User: I'm looking at a 64-residue minibinder against a polyketide cyclase/dehydrase from Moritella viscosa; the target sequence may be just one domain of it.
Target sequence: MMEIKTEINIGASVKDVWKVFTDLNGHAEWNPFLTEINGSLNVGKAVDITVKLEGRKPEIAKVILKELKHEKEAVFLMNKWPLIKGRHYFRLESTSDNETKFIHGEVFTGLIPFFAGAKLYPLFHSAFESMNLALKNRIE
Starting binder: NIPSASELADGPEAIFRLMESDPKKVVRLIKKYFPSLEEEIKEALLERFKDNPEILKKLKEAFS

Co-folded model of the target and the binder:
Amino acid sequence: MMEIKTEINIGASVKDVWKVFTDLNGHAEWNPFLTEINGSLNVGKAVDITVKLEGRKPEIAKVILKELKHEKEAVFLMNKWPLIKGRHYFRLESTSDNETKFIHGEVFTGLIPFFAGAKLYPLFHSAFESMNLALKNRIE
Amino acid sequence: NIPSASELADGPEAIFRLMESDPKKVVRLIKKYFPSLEEEIKEALLERFKDNPEILKKLKEAFS
Repeated sequence: MMEIKTEINIGASVKDVWKVFTDLNGHAEWNPFLTEINGSLNVGKAVDITVKLEGRKPEIAKVILKELKHEKEAVFLMNKWPLIKGRHYFRLESTSDNETKFIHGEVFTGLIPFFAGAKLYPLFHSAFESMNLALKNRIE
Repeated sequence: NIPSASELADGPEAIFRLMESDPKKVVRLIKKYFPSLEEEIKEALLERFKDNPEILKKLKEAFS
């Protein structure tokens, strides 16, 4: 198992953060990690996400939206078992009227994270932090 | 012989059995689905199995 957990404080309301985050087409304008998102936010339905890691070619991951709690949480499942499963989660916590904690994490299981997690962790952790900062900059 | 999700979640032995039974298939799937991560995965697998000559040979052949 390999778990990535990042967070960032954004000087905006949960409503404003959620609006930018859930504008799937807008990710192509600002998101250095999920550079294109095609689909709709309907629980149980697939979404195609173009994943870009530093120094590598973009790759499309098909994920299923597993949970969508308005202005609170989104959870996506990537499944290429037995190589890898990823439970990718985004959570918003209001810390004041105009401040949001954006929590961005993923739990990876399977053969790849079991053997290669230590080599892959810094690559994904850096990508998550780059997305978090880009979201903050997009909103603020 | 690919272990189920619950078998891999329960311990490393299922993962090692997969690597012992068909490491070339594992490499083919990595190349197919995760080519941008192939070098990191290859390095980790070769290092992990450096003391297992049978698996190491098959991994090297499959990645070549």
How does the binder sit before anything changes?

Reply: In the model, its helices 2 and 4 lie against a greasy patch around the target's Leu111, Ile112, Phe114 and Phe115. Helix 1 sits near the target's Trp81 and Pro82, and helix 3 reaches Leu83. The loop after helix 3 puts Phe34 into a pocket formed by the target's Lys80, Leu83, Ile84 and Ile112. Charges matter at the rim: binder Glu40 pairs with target Arg56, and binder Glu43 with target Lys119. All structures and effects here come from a structure prediction model and its interface score, with no experimental confirmation. This design is the first template; a variant replaces it only if predicted to bind better.

User: Say we engineer methionine 19 to leucine, serine 36 to proline and alanine 44 to leucine into the binder. Met19 touches the target's Leu111 and Phe115, Ser36 hydrogen-bonds to Glu59 and touches Arg56, and Ala44 sits by Ala116 and Lys119. Gain, loss, or no real change in binding?

Reply: A large predicted loss. The model finds no trustworthy placement, so new contacts can't be read. Proline can't replace serine's side-chain hydrogen bonding, which may contribute, but the three mutations can't be separated.

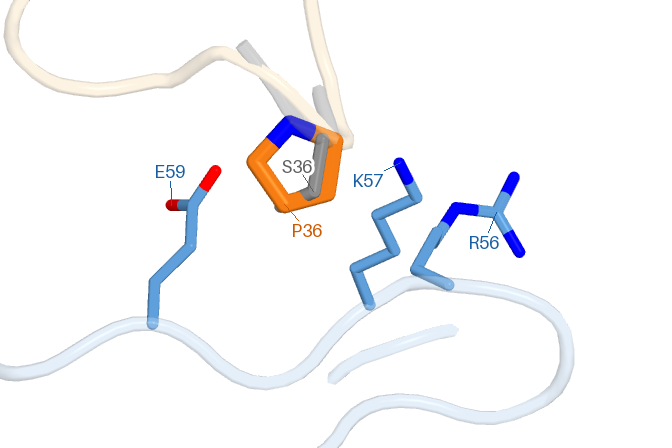
Serine 36 to proline near the target's Arg56, Lys57 and Glu59, with the old side chain gray, the new one orange and the target's residues blue. Each close-up shows one of several predicted models, with close polar atoms joined by dashes; the text counts only contacts that most of the models share.

User: If phenylalanine 16 to tyrosine were adopted, would it be worth keeping for binding purposes? Phe16 lies on the target's Phe114 and Phe115.

Reply: Not especially; predicted binding barely changes, and the template stays. Tyr16 touches the same two phenylalanines, probably because it keeps the aromatic ring and adds only a hydroxyl.

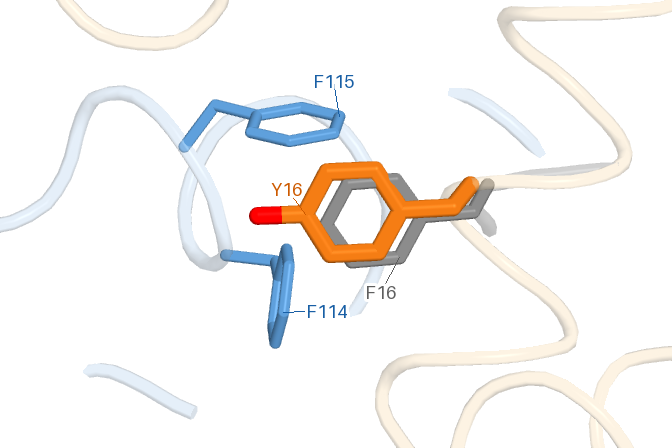
Phenylalanine 16 to tyrosine beside the target's Phe114 and Phe115.

User: With leucine 18 to methionine, proline 35 to serine and alanine 44 to threonine together, does the binder become less sticky toward the target? Leu18 touches Pro82 and Leu111, Pro35 touches Glu59, and Ala44 touches Ala116 and Lys119.

Reply: Yes, much less sticky, by prediction. Again no reliable pose emerges. Threonine is bulkier and more polar than alanine, which may not suit that close spot, but nothing here isolates it from the other two.

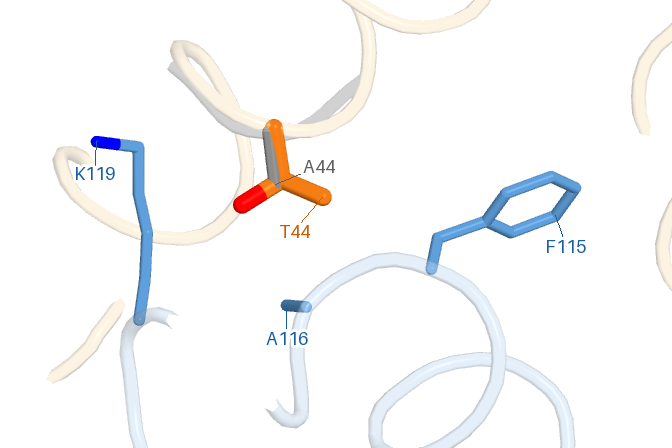
Alanine 44 to threonine near the target's Phe115, Ala116 and Lys119.

User: Would you keep or drop a variant with methionine 19 to alanine, serine 36 to aspartate and serine 64 to asparagine? Met19 and Ser36 have the contacts we've covered; Ser64, near the tail, has no steady one.

Reply: Drop it; predicted binding suffers badly. The binder lands in a different pose, where none of the three new residues holds a steady target contact. Placing a negative aspartate near the target's Glu59 could be unfavorable, and alanine gives up much of methionine's greasy surface, but the blame can't be divided.

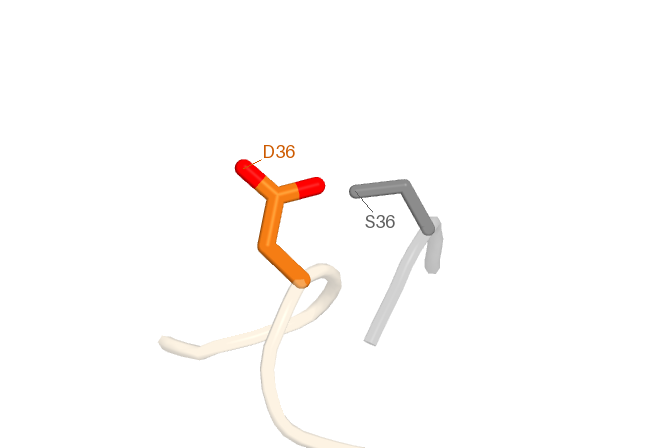
Serine 36 to aspartate, with the old binder laid onto the new pose; no target residue is close enough to be drawn.

User: Say we engineer valine 26 to proline, in helix 3, where the valine touches the target's Leu111. Gain, loss, or no real change?

Reply: A loss, by prediction. Pro26 still reaches Leu111, but binder Leu18 loses its contact with the target's Pro82. Proline often fits poorly within a helix, so a small shift in the binder's own shape is a plausible cause.

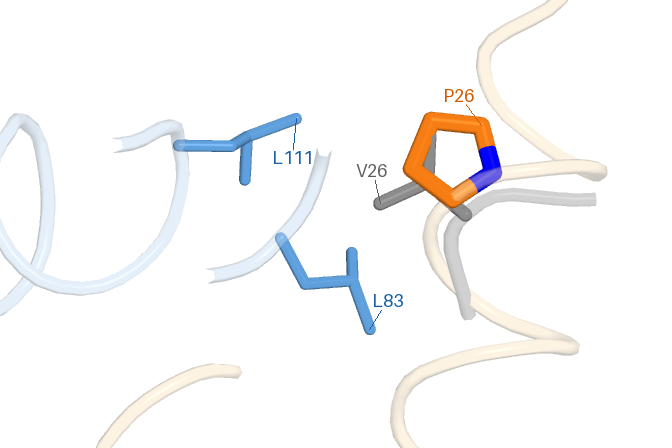
Valine 26 to proline near the target's Leu83 and Leu111.

User: If leucine 29 to valine, leucine 37 to arginine and arginine 48 to tyrosine were adopted, would they be worth keeping? Leu29 touches Leu83, Leu37 touches Leu120 and Phe124, and Arg48 touches Phe115.

Reply: No, predicted binding declines sharply, with no dependable pose. Leu37 sits among greasy target residues, a poor home for arginine's charge. That's a reasonable suspicion, not an isolated cause.

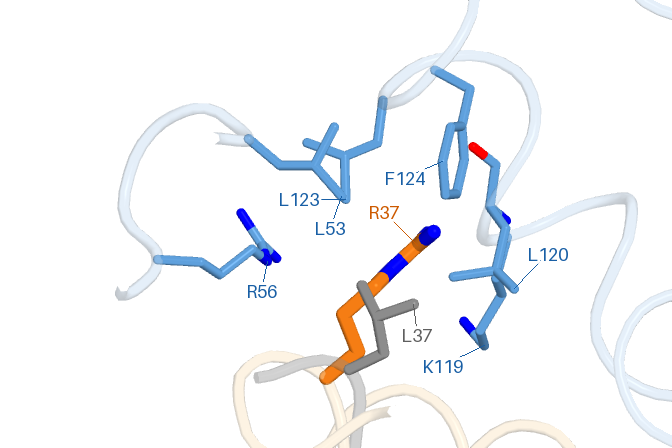
Leucine 37 to arginine near the target's Leu53, Arg56, Lys119, Leu120, Leu123 and Phe124.

User: With isoleucine 30 to phenylalanine alone, does the binder become less sticky? Ile30 rests on the target's Leu83.

Reply: Yes, far less sticky, as modelled. This mutation stands alone, so the large loss belongs to it. No confident placement remains to show why; phenylalanine's extra bulk may simply not fit.

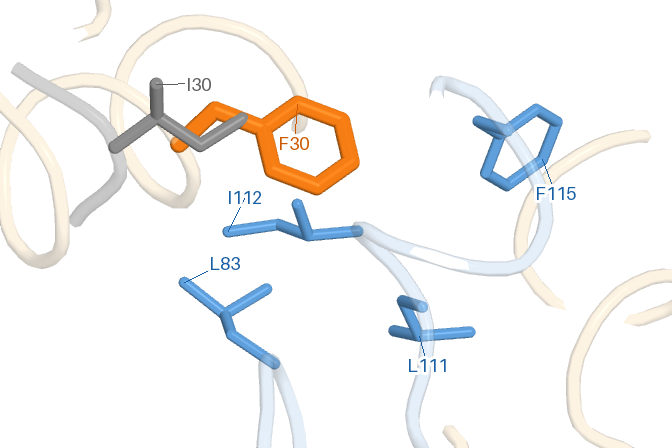
Isoleucine 30 to phenylalanine near the target's Leu83, Leu111, Ile112 and Phe115.

User: Would you keep or drop serine 36 to glutamine? In the template, Ser36 bonds to Glu59 through both backbone and side chain, and also touches Arg56.

Reply: Either way; predicted binding doesn't really shift, so the template keeps serine. Gln36 still touches Glu59, while its backbone now hydrogen-bonds to Arg56. Neighboring Pro35 loses its contact with Glu59. A polar, uncharged side chain seems tolerable here.

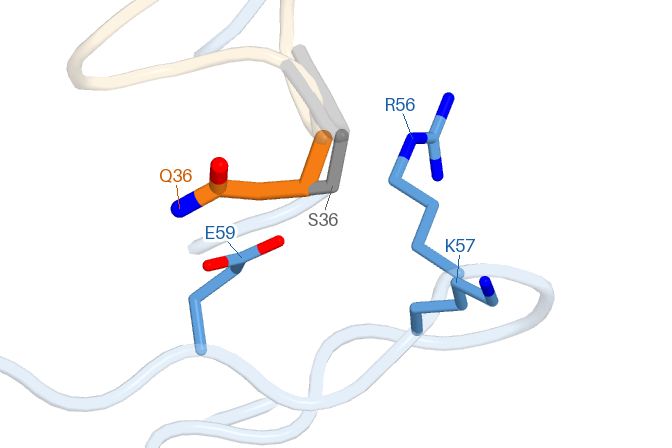
Serine 36 to glutamine near the target's Arg56, Lys57 and Glu59.

User: Say we engineer phenylalanine 34 to leucine, in that pocket of Lys80, Leu83, Ile84 and Ile112. Gain, loss, or no real change?

Reply: A large predicted loss. Leu34 keeps the three greasy contacts but no longer reaches the target's Lys80. Leucine is smaller and has no aromatic ring, so it probably fills the pocket less well.

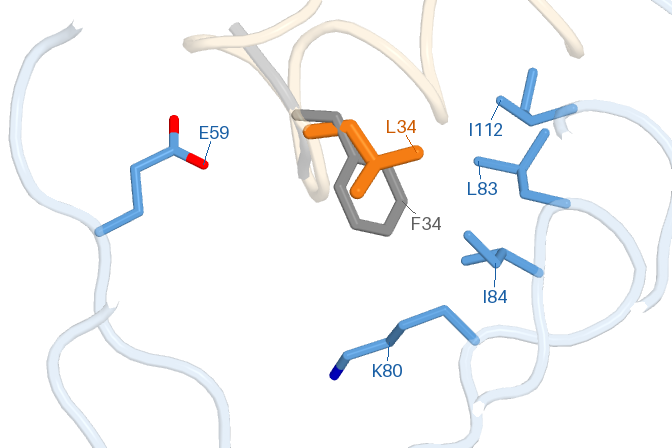
Phenylalanine 34 to leucine near the target's Glu59, Lys80, Leu83, Ile84 and Ile112.

User: If leucine 29 to phenylalanine, leucine 45 to alanine and phenylalanine 49 to isoleucine were adopted, would they be worth keeping? Leu29 touches Leu83; the other two touch Phe115.

Reply: No, predicted binding drops steeply and the pose can't be trusted. Two of the changes shrink greasy side chains facing Phe115, which may weaken that contact, though the mutations come as a set.

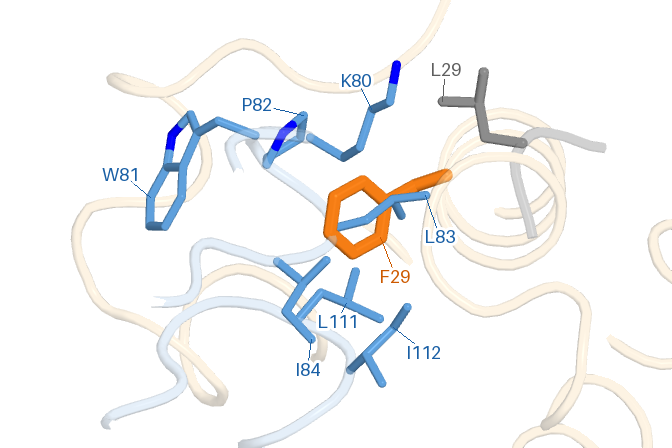
Leucine 29 to phenylalanine near the target's Lys80, Trp81, Pro82, Leu83, Ile84, Leu111 and Ile112.

User: Does isoleucine 15 to threonine make the binder less sticky? Ile15 touches the target's Phe114 and Phe115.

Reply: No, about equally sticky, by prediction, so isoleucine stays in the template. Thr15 touches the same pair. Elsewhere, Leu37 gains Leu53 and Glu40 gains Lys119, while Phe16 loses Phe114. Position 15 apparently accepts some polarity.

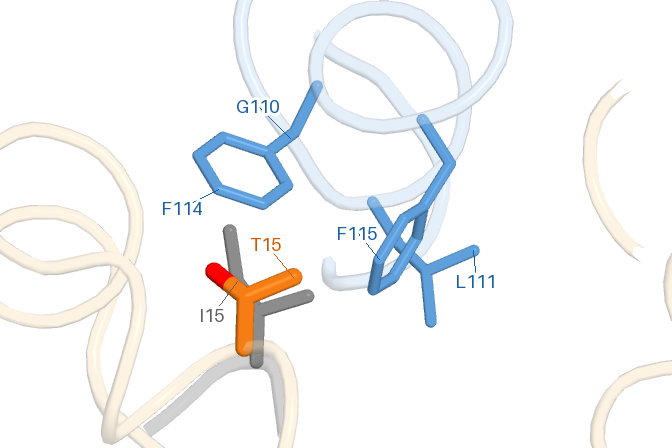
Isoleucine 15 to threonine near the target's Gly110, Leu111, Phe114 and Phe115.

User: Would you keep or drop alanine 5 to glutamate, isoleucine 15 to lysine and serine 36 to glutamine together? Ala5 touches the target's Trp81; Ile15 and Ser36 are as before.

Reply: Keep it; predicted binding improves, and all three mutations enter the template. Lys15 spans Gly110, Leu111, Phe114 and Phe115, perhaps because its long chain can lie along greasy residues. Gln36 again uses its backbone to hydrogen-bond to Arg56 and touches both Arg56 and Glu59. Glu5 has no steady contact, while Glu40 gains Lys119. Glutamine 36 alone made little difference earlier, but the gain can't be assigned to either of the others.

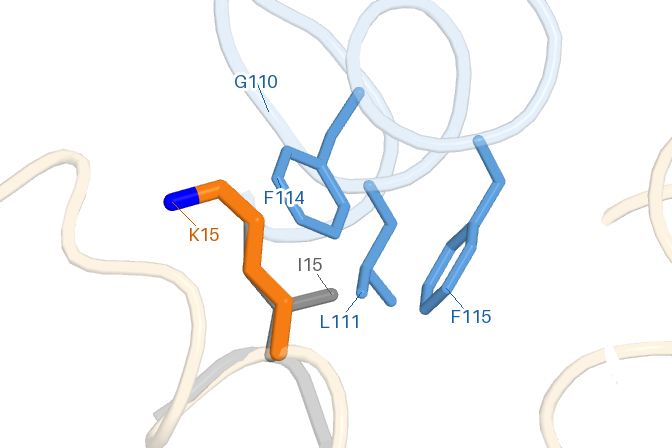
Isoleucine 15 to lysine near the target's Gly110, Leu111, Phe114 and Phe115.

User: On this new template, say we engineer isoleucine 2 to glutamine. Ile2 now has no steady target contact. Gain, loss, or no real change?

Reply: No real change is predicted, and isoleucine stays. Gln2 has no steady contact either, which fits the flat result. Glu40 loses its touch on Lys119, at no visible cost.

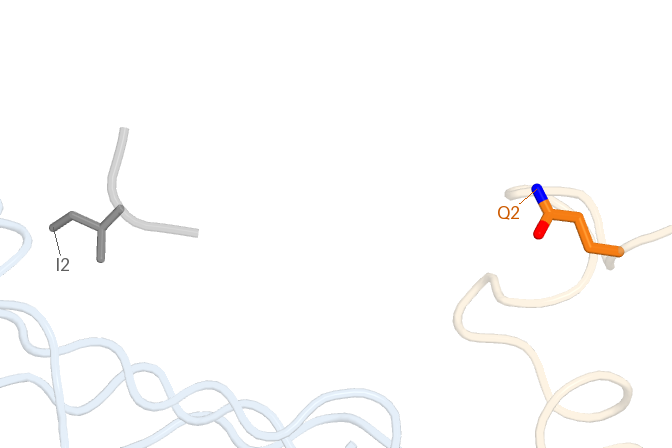
Isoleucine 2 to glutamine, with the old binder laid onto the new pose; no target residue is close enough to be drawn.

User: If proline 12 to phenylalanine, valine 26 to threonine and isoleucine 41 to valine were adopted, would they be worth keeping? They start out touching Phe114, Leu111 and Ile112, respectively.

Reply: No, predicted binding falls heavily, without a reliable pose. The set adds bulk at 12, polarity at 26 and a smaller side chain at 41; any of these could hurt, and the prediction doesn't say which.

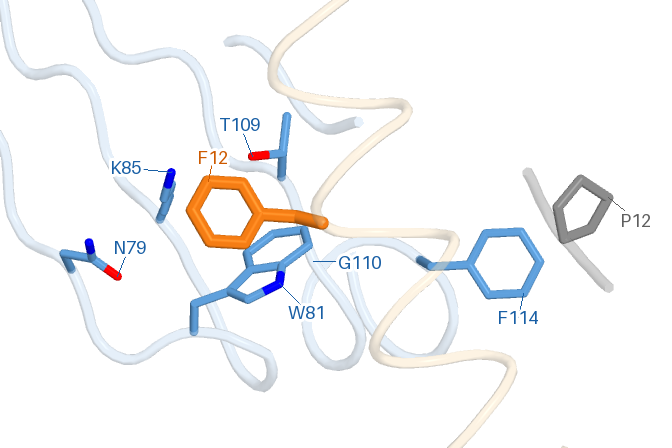
Proline 12 to phenylalanine near the target's Asn79, Trp81, Lys85, Thr109, Gly110 and Phe114.

User: With glutamate 43 to tryptophan, does the binder become less sticky? Glu43 forms a salt bridge with the target's Lys119.

Reply: Yes, much less sticky, by prediction, and this is a single mutation. The pose is no longer dependable. Tryptophan carries no negative charge to pair with Lys119, which likely explains at least part of the loss.

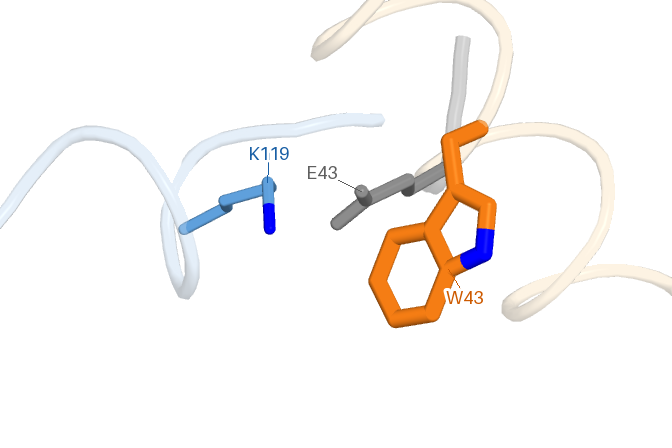
Glutamate 43 to tryptophan near the target's Lys119.

User: Would you keep or drop phenylalanine 16 to tyrosine, now on the current template? Phe16 still touches Phe114 and Phe115.

Reply: Keep it; this time predicted binding improves, and Tyr16 joins the template. It holds both phenylalanines, while binder Arg48 gains a side-chain hydrogen bond to the backbone of Phe115. Glu40 loses Lys119. The new bond may account for the gain, though the contacts don't show why the same mutation was neutral before. Its value seems to depend on the surrounding sequence.

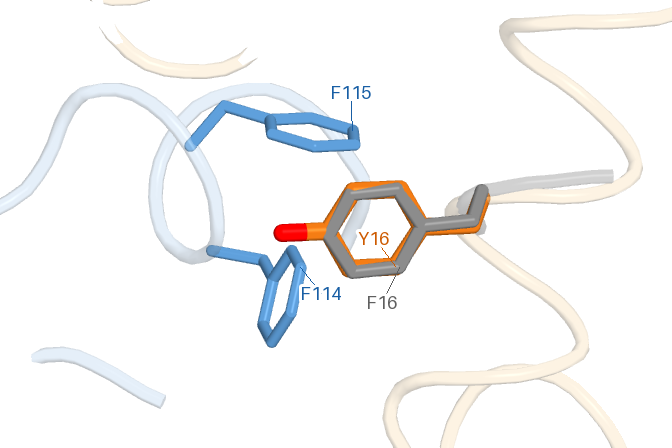
Phenylalanine 16 to tyrosine, on the later template, beside the target's Phe114 and Phe115.

User: Say we engineer isoleucine 2 to phenylalanine, serine 6 to glutamate and alanine 62 to glycine. Ile2 only grazes the target's Pro82, and the other two have no steady contact. Gain, loss, or no real change?

Reply: No real change is predicted, so none is carried forward. Phe2 does settle against Pro82, as a larger greasy side chain might, but Glu6 and Gly62 still touch nothing steadily. The extra contact brings no visible benefit within this set.

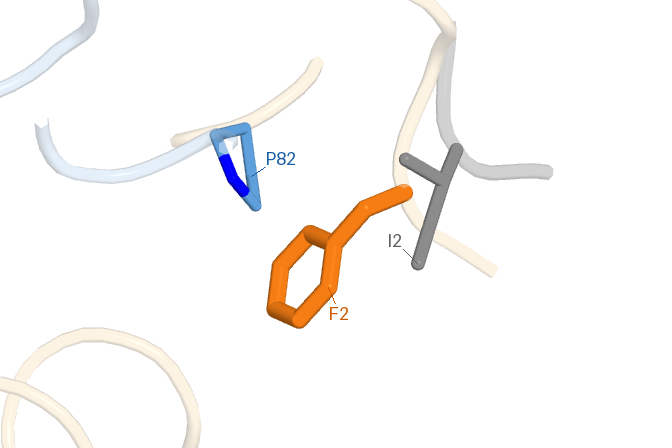
Isoleucine 2 to phenylalanine near the target's Pro82.

User: So which design comes out ahead?

Reply: The template with Glu5, Lys15, Tyr16 and Gln36, which is predicted to bind far better than the starting design. In its final pose, Glu5 forms a salt bridge with the target's Lys85 and touches Trp81.
Best design: NIPSESELADGPEAKYRLMESDPKKVVRLIKKYFPQLEEEIKEALLERFKDNPEILKKLKEAFS

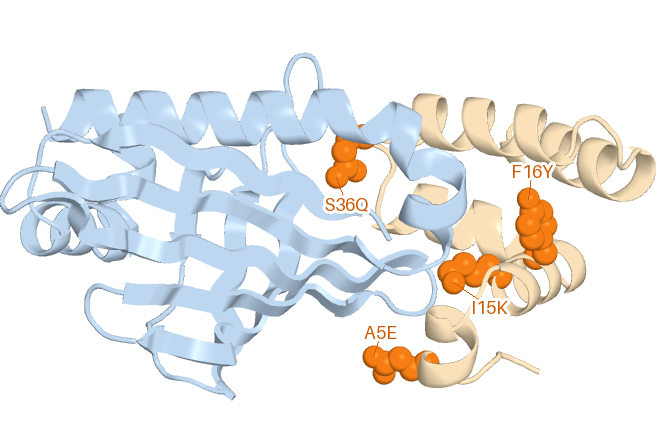
The whole final complex, target pale blue and binder pale orange, with the side chains that differ from the start shown as orange spheres.

User: What does this target want from a binder, then?

Reply: The predictions favor a greasy core with well-placed charges around it. Phe34 is the clearest anchor: even leucine is costly there, so keep the large aromatic. Position 30 favors isoleucine over phenylalanine, and position 26 favors valine over proline. Position 16 wants an aromatic ring against the target's Phe114 and Phe115, with tyrosine helping in the later template.

At the rim, keep Glu43 opposite the target's Lys119; tryptophan is strongly disfavored. Glu40 opposite Arg56 looks sensible too, though it's never varied. Position 15 tolerates threonine and works as lysine within an improved set, so it needn't be purely greasy. Position 36 accepts serine or glutamine; proline and aspartate appear only in failing sets, so they're doubtful rather than proven culprits. Glu5 also belongs to the improved set, but its own share is unknown.

Be cautious at 12, 18, 19, 29, 37, 41, 44, 45, 48 and 49. Changes there appear only in sets with large predicted losses, so keeping the original residues is the safer choice. Position 2 matters little in the variants tried.